# Designing a minibinder against the phosphocarrier protein HPr

HPr is a small bacterial protein that passes phosphoryl groups between partner proteins. The target here comes from Planctomycetota.

Target sequence: MSKALCRTVVVSNPQGLHARPADLLVRMANQFESVILIGRGGEMVDCKSILSLLTLGAALGTELTLTAEGNDAENAIDSIEQFFQRGFDEAGDNDSAPTGAESSEVRETDPTSPA

The site combines a largely nonpolar helical surface (Ala19, Ile50, Leu51, Leu54) with polar neighbours (Asp23, Ser49, Ser52, Thr55), a strand carrying Val45 and Asp46, and a loop near the C-terminus.

Starting sequence of the 91-residue binder: SLYEHLRELEREVIPWWYNGEIDYVEYEFVHRGNKFKVVAEREYDYYEGRIRETLTISKNGKERERDVTKVKTVADLLEIILKILKELRAQ

Predicted structure:
């Protein structure tokens, strides 16, 4: 019988598990052969799927259960746990270097203020 | 389940994102009696001399359109899709 490893991880960055950390987490998870699941409340999702991670809606302070099963499960779970502990390498107000390249995003039409 | 629809949506969109020869992809699903449709398109913008990429997402025919040409990663694209789907569900 194989044993699944299980850890509790906590989202510790202000923006939570949004697109950037989800992408990095999937890339990290795909380096391992183990089946890796993450979730809460009995809903476990595939840690190798970006949309699955995004639908968790895991904000700052959310506790998640991380499981891994396979020959490299210990390495997988340790690596991912460290990523959570580092806050996905996203220091909140650390070094905000503004560049104008991101300001051309499509926007909703401005709602003319009733004033 | 909604999770199953979203996983299939991801499987349809990712090949479009990484393969520039695929100009059009669409995925439809029904959730709680509402019909949702996600379309990702790629077309040549003749006046700007470059490719333009657009998402069109609808609930029961009510559409939201988003220019995604400057989106840098598939994860950012998928997050935009999810946000629009959530907005449409709230209406």

All structures and effects described here are a model's predictions, plausible but not verified by experiment. Each mutation is made in the binder, and each mutant is compared with its parent, the best design up to that point.

## p.Glu10Lys

Problem: What happens when the charge at position 10, in the first helix, is reversed?

Solution: Predicted affinity falls sharply. The parent's Glu10 nestles against target Ser49, Ile50 and Leu51, hydrogen bonding to the serine and to the backbone of the other two. The mutant cannot be placed reliably on HPr, probably because lysine cannot accept hydrogen bonds as a carboxylate does.

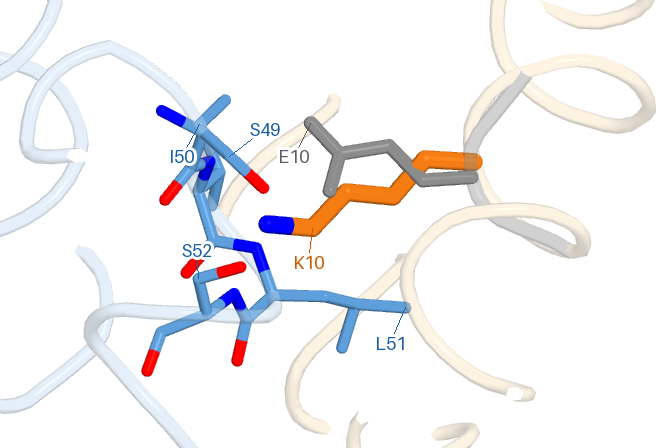
Binder p.Glu10Lys laid onto the parent's pose, with the old side chain gray, the new one orange, and target Ser49, Ile50, Leu51 and Ser52 blue. Here and below, any dashes link polar atoms that lie close in one sampled model; the text goes by what most predictions agree on, which may be fewer bonds.

## p.Leu9Tyr

Problem: How does tyrosine fare in place of the neighbouring Leu9?

Solution: The calculation strongly disfavors it. Leu9 makes a nonpolar contact with target Leu51, whereas the mutant has no dependable binding arrangement. A rigid ring with a polar tip may fit poorly where the two leucines meet.

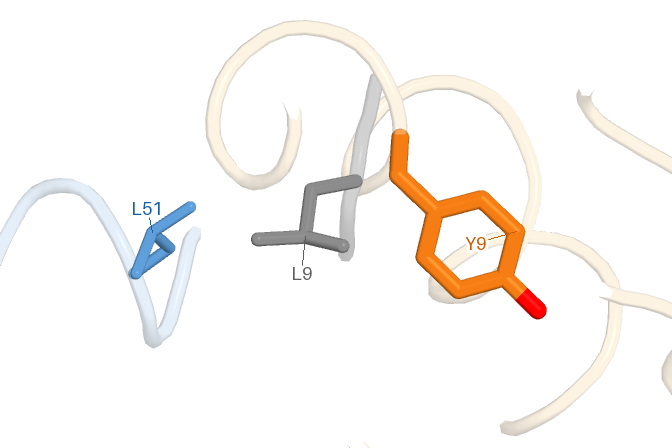
Binder p.Leu9Tyr beside target Leu51.

## p.Ala75Pro

Problem: What does proline do at position 75, in the second helix?

Solution: It is predicted to weaken binding. Ala75 tucks against target Ala19, Asp23 and Ile50, and with proline the docking becomes uncertain. The ring may crowd this spot or alter the local backbone.

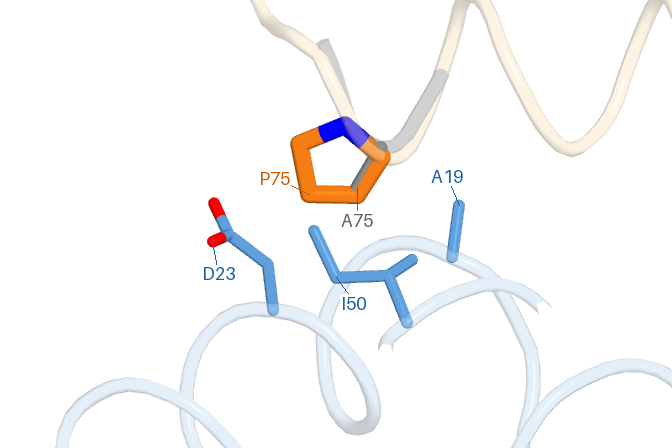
Binder p.Ala75Pro overlaid on the parent's pose, with target Ala19, Asp23 and Ile50.

## p.Asp67Leu

Problem: What follows when Asp67, in the fourth strand, becomes a nonpolar leucine?

Solution: The mutant ranks far lower. Asp67 has no lasting contact with HPr, yet the model cannot settle on a complex for the mutant. The contacts do not explain this result.

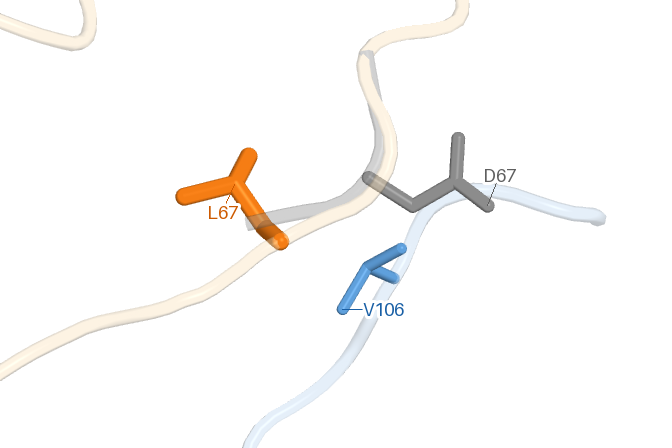
Binder p.Asp67Leu overlaid on the parent's pose, with target Val106.

## p.Glu79Asn

Problem: How does a shorter, neutral asparagine compare with Glu79 in the second helix?

Solution: It is predicted to diminish binding greatly. Glu79 rests against target Ala19 and hydrogen bonds to its backbone, while the mutant's placement is unresolved. Asparagine can form hydrogen bonds too, but may lack the reach or charge for this one.

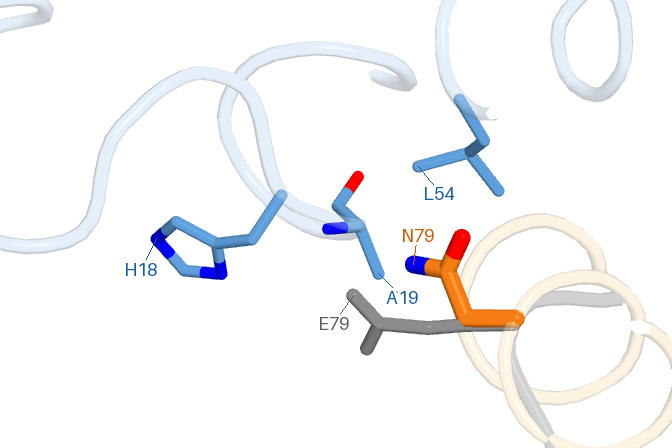
Binder p.Glu79Asn overlaid on the parent's pose, with target His18, Ala19 and Leu54.

## p.Glu79Trp

Problem: And what of a large aromatic side chain at the same position?

Solution: Predicted affinity drops steeply. No trustworthy complex emerges to replace the one in which Glu79 bonds to target Ala19. Since both a smaller and a larger residue fare badly, the carboxylate itself probably matters.

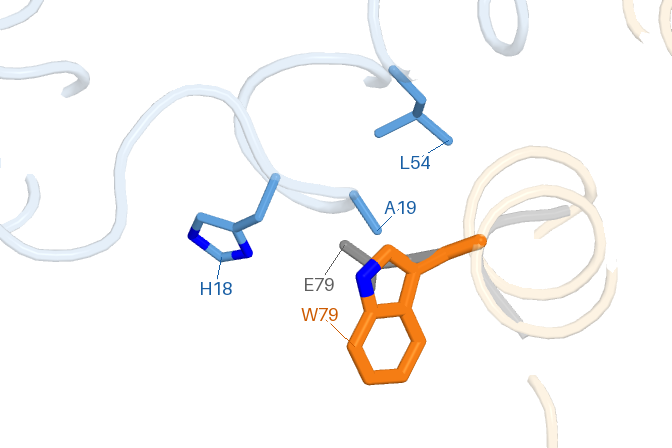
Binder p.Glu79Trp overlaid on the parent's pose, with target His18, Ala19 and Leu54.

## p.Glu10Leu

Problem: What is the effect of leucine at position 10 of the first helix?

Solution: This mutant is heavily disfavored by the calculation. Leucine might seem to suit target Ile50 and Leu51, but its side chain cannot make glutamate's hydrogen bonds to their backbone or to Ser49. That loss may be why the binder finds no clear seat.

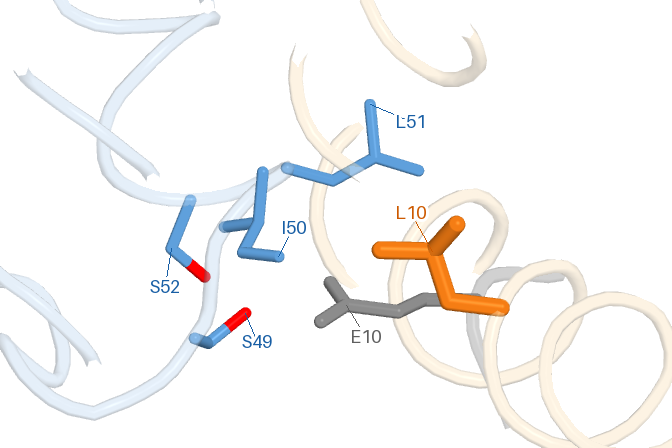
Binder p.Glu10Leu overlaid on the parent's pose, with target Ser49, Ile50, Leu51 and Ser52.

## p.Ala75Lys

Problem: How does a long, positive lysine do in place of Ala75 in the second helix?

Solution: It ranks much lower. Target Asp23 offers an opposite charge, but the model gives no reliable complex in which to look for a salt bridge. Together with the proline result, this suggests that the space by target Ala19 and Ile50 suits a very small residue.

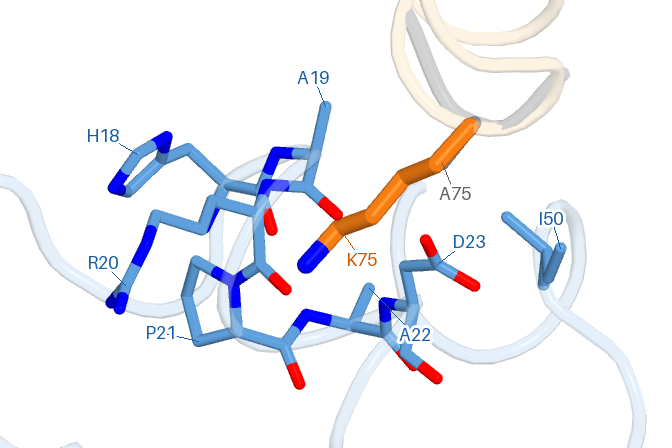
Binder p.Ala75Lys overlaid on the parent's pose, with target His18 through Asp23 and Ile50.

## p.Arg7Lys

Problem: What comes of exchanging one positive residue for another at position 7, in the first helix?

Solution: The exchange is predicted to strengthen binding, and this mutant becomes the parent. Arg7 forms a salt bridge with target Asp46. Lys7 keeps the bridge and also lies snugly against that aspartate, so the slimmer side chain may deliver the same charge with a better fit.

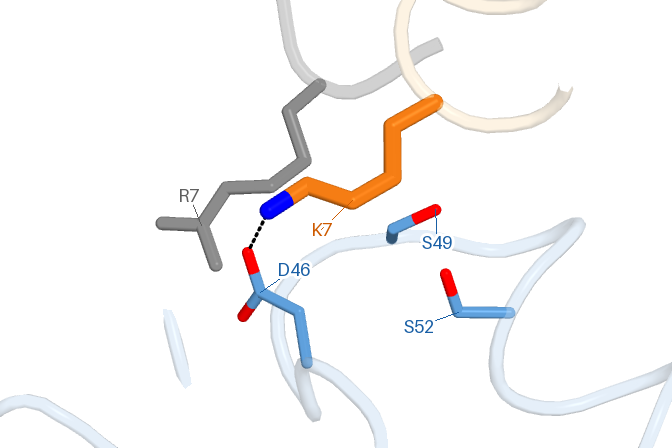
Binder p.Arg7Lys with target Asp46, Ser49 and Ser52.

## p.Leu9Phe

Problem: How does phenylalanine, an aromatic residue with no hydroxyl, fare at position 9 of the first helix?

Solution: Predicted binding weakens greatly. Leucine's contact with target Leu51 gives way to an ill-defined complex. Phenylalanine and tyrosine behave alike here, which points to the ring's size or shape more than to polarity.

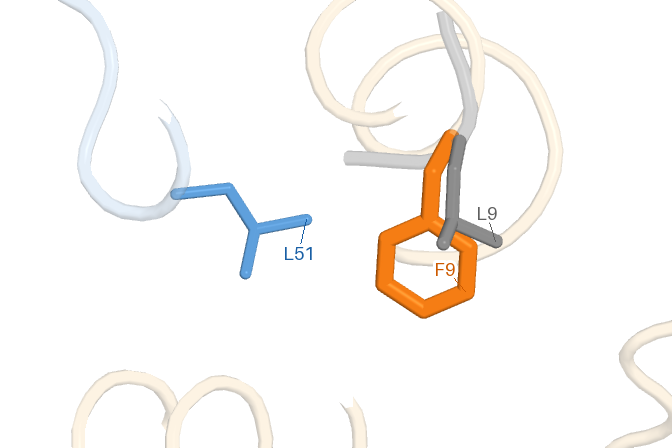
Binder p.Leu9Phe overlaid on the parent's pose, with target Leu51.

## p.Arg89Met

Problem: What happens when Arg89, late in the second helix, becomes an uncharged methionine?

Solution: The mutant ranks higher and is carried forward, with Lys7 retained. Neither arginine nor methionine touches HPr consistently at this position, so direct contacts leave the gain unexplained.

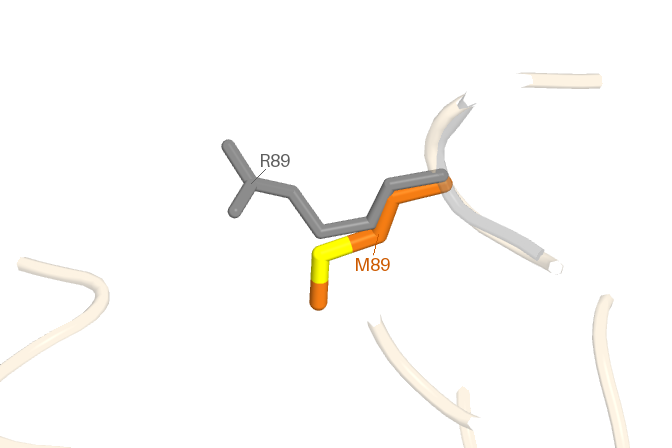
Binder p.Arg89Met, with no target residue near enough to draw.

## p.Lys72Gln

Problem: What does a neutral glutamine do in place of Lys72, in a binder loop?

Solution: Predicted affinity is essentially unchanged, and the parent stays. Lys72 forms a salt bridge with target Glu105 and a backbone-to-backbone hydrogen bond with Glu108, whereas Gln72 only grazes target Arg107. Binder Glu53 also loses its salt bridge to Arg107, and binder Thr73 its contact with Glu108, while binder Arg42 is no longer near the like charge of Arg107. These changes may offset one another, or the target's C-terminal loop may contribute little.

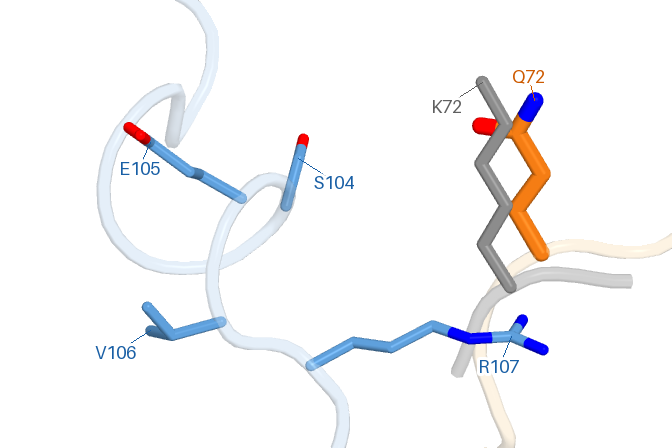
Binder p.Lys72Gln with target Ser104, Glu105, Val106 and Arg107.

## p.Lys7Thr

Problem: How does a short, polar threonine compare with Lys7 in the first helix?

Solution: The calculation disfavors it. Thr7 hydrogen bonds to target Ser52 but gives up the salt bridge and close contact with Asp46. The bridge from binder Lys72 to target Glu105 disappears too. The new hydrogen bond apparently does not repay what is lost.

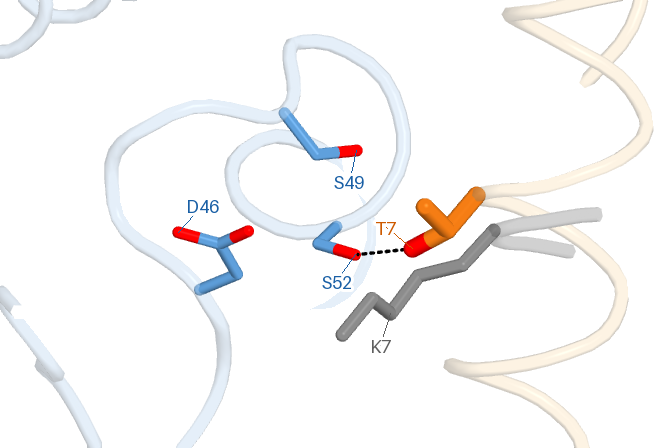
Binder p.Lys7Thr with target Asp46, Ser49 and Ser52.

## p.Tyr3Gln

Problem: What follows when Tyr3, early in the first helix, becomes glutamine?

Solution: The mutation is predicted to boost binding greatly, and it joins Lys7 and Met89 in the parent. Tyr3 leans on target Val45 and Thr55. Gln3 keeps the Val45 contact, fits against target Ser52, and hydrogen bonds to both Ser52 and Thr55. Its flexible amide probably suits these hydroxyls better than a ring does. The gain comes even though binder Lys72 loses its salt bridge to target Glu105, suggesting that this bridge is dispensable.

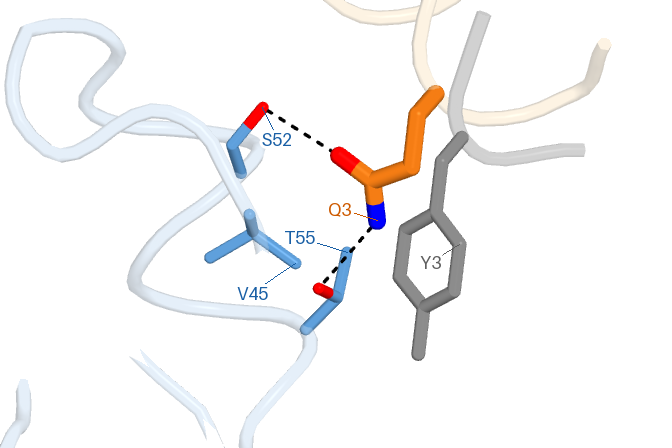
Binder p.Tyr3Gln with target Val45, Ser52 and Thr55.

## p.Glu10Val

Problem: In this parent, what does a small, branched valine do at position 10?

Solution: Predicted affinity falls a long way. Val10 touches only target Leu51, and glutamate's hydrogen bonds are gone. Binder Lys7 and Leu82 gain contact with Leu51, but Gln3 loses its hold on target Val45 and Ser52. As with lysine and leucine, the missing carboxylate is the likely cause, and the wider shifts suggest that it helps align the helix.

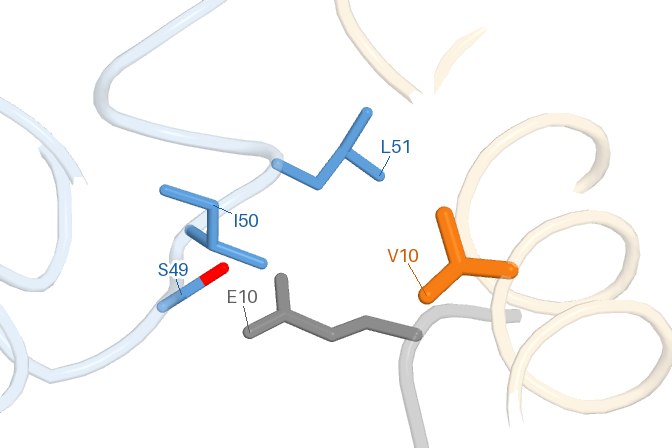
Binder p.Glu10Val with target Ser49, Ile50 and Leu51.

## p.Trp17Tyr

Problem: How does a smaller aromatic residue fare at position 17, further along the first helix?

Solution: It ranks about level with the parent and is not kept. Trp17 lies against target Arg107 and shares a backbone hydrogen bond with it, while Tyr17 makes no persistent contact. This again suggests that the target's C-terminal loop adds little.

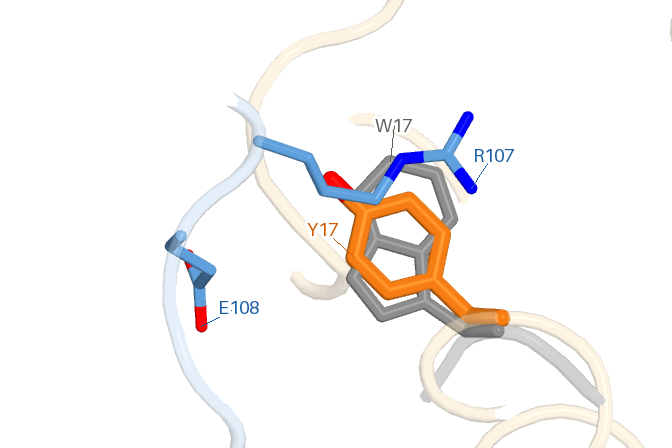
Binder p.Trp17Tyr with target Arg107 and Glu108.

## p.Lys86Glu

Problem: What is the effect of reversing the charge at position 86, in the second helix?

Solution: Predicted binding holds steady, so the parent remains. Lys86 merely brushes target Leu54 and Thr55, and Glu86 has no regular partner on HPr. There seems to be little to lose at this edge of the interface.

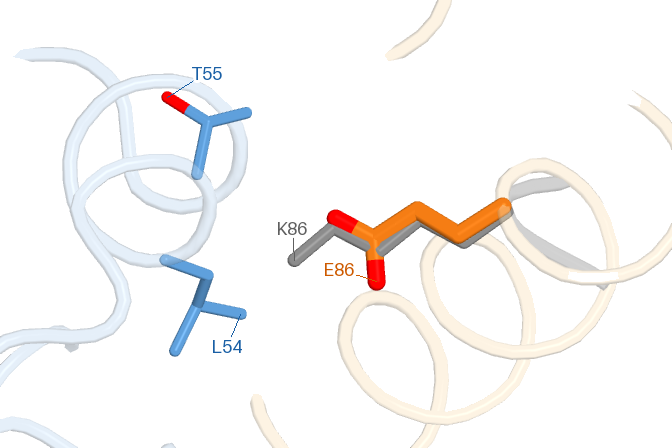
Binder p.Lys86Glu with target Leu54 and Thr55.

## p.Lys7Glu

Problem: What does the same reversal do at position 7 of the first helix?

Solution: It is predicted to weaken binding. Lys7 contacts target Ser49 and forms a salt bridge with Asp46, whereas Glu7 hydrogen bonds to target Ser52. Repulsion from Asp46 may contribute, but neutral threonine also ranks lower, so the lost bridge is the simpler inference.

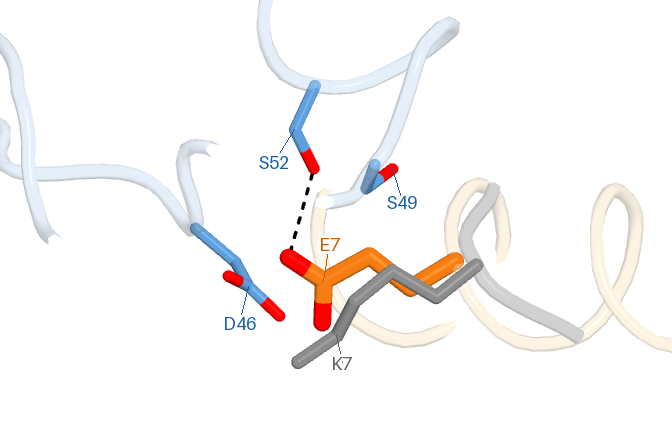
Binder p.Lys7Glu with target Asp46, Ser49 and Ser52.

## The design with p.Tyr3Gln, p.Arg7Lys and p.Arg89Met

The best design of the series carries these three mutations. It ranks far higher than the starting binder, and its interface is predicted with confidence.

Final sequence: SLQEHLKELEREVIPWWYNGEIDYVEYEFVHRGNKFKVVAEREYDYYEGRIRETLTISKNGKERERDVTKVKTVADLLEIILKILKELMAQ

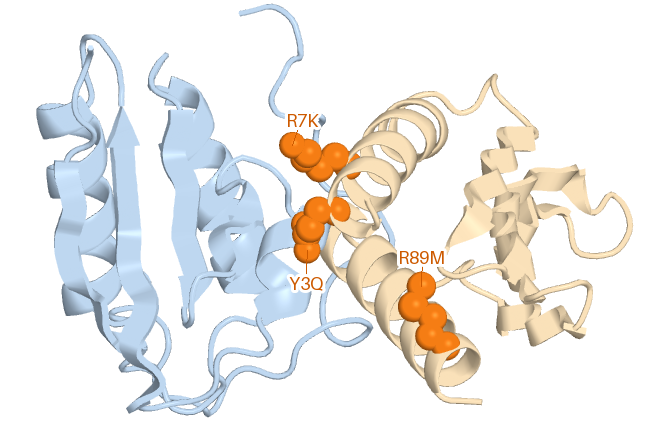
The whole final complex, with the target pale blue, the binder pale orange, and side chains that differ from the start as orange spheres.

## What this target wants from a binder

The predictions favor two helices that combine well-placed polar groups with compact nonpolar side chains. Binder Glu10 bonds to target Ser49 and the backbone of Ile50 and Leu51, and binder Glu79 to the backbone of target Ala19. Every replacement tried for either glutamate is strongly disfavored. Position 3 does better with glutamine, which reaches the hydroxyls of target Ser52 and Thr55. Position 7 does best with a positive charge facing target Asp46, and lysine ranks above arginine.

In the model, binder Leu6, Leu9, Leu78 and Leu82 cover the patch formed by target Ile50, Leu51, Leu54 and Thr55, although only Leu9 is varied here. The calculations argue against aromatic rings at position 9 and against proline or lysine in place of the small Ala75. They also prefer aspartate to leucine at 67 and methionine to arginine at 89, for reasons the contacts do not reveal. The substitutions tried at binder positions 17, 72 and 86 make little difference, so the predictions favor securing the central hydrogen bonds and nonpolar fit ahead of contacts at the rim or with the target's C-terminal loop.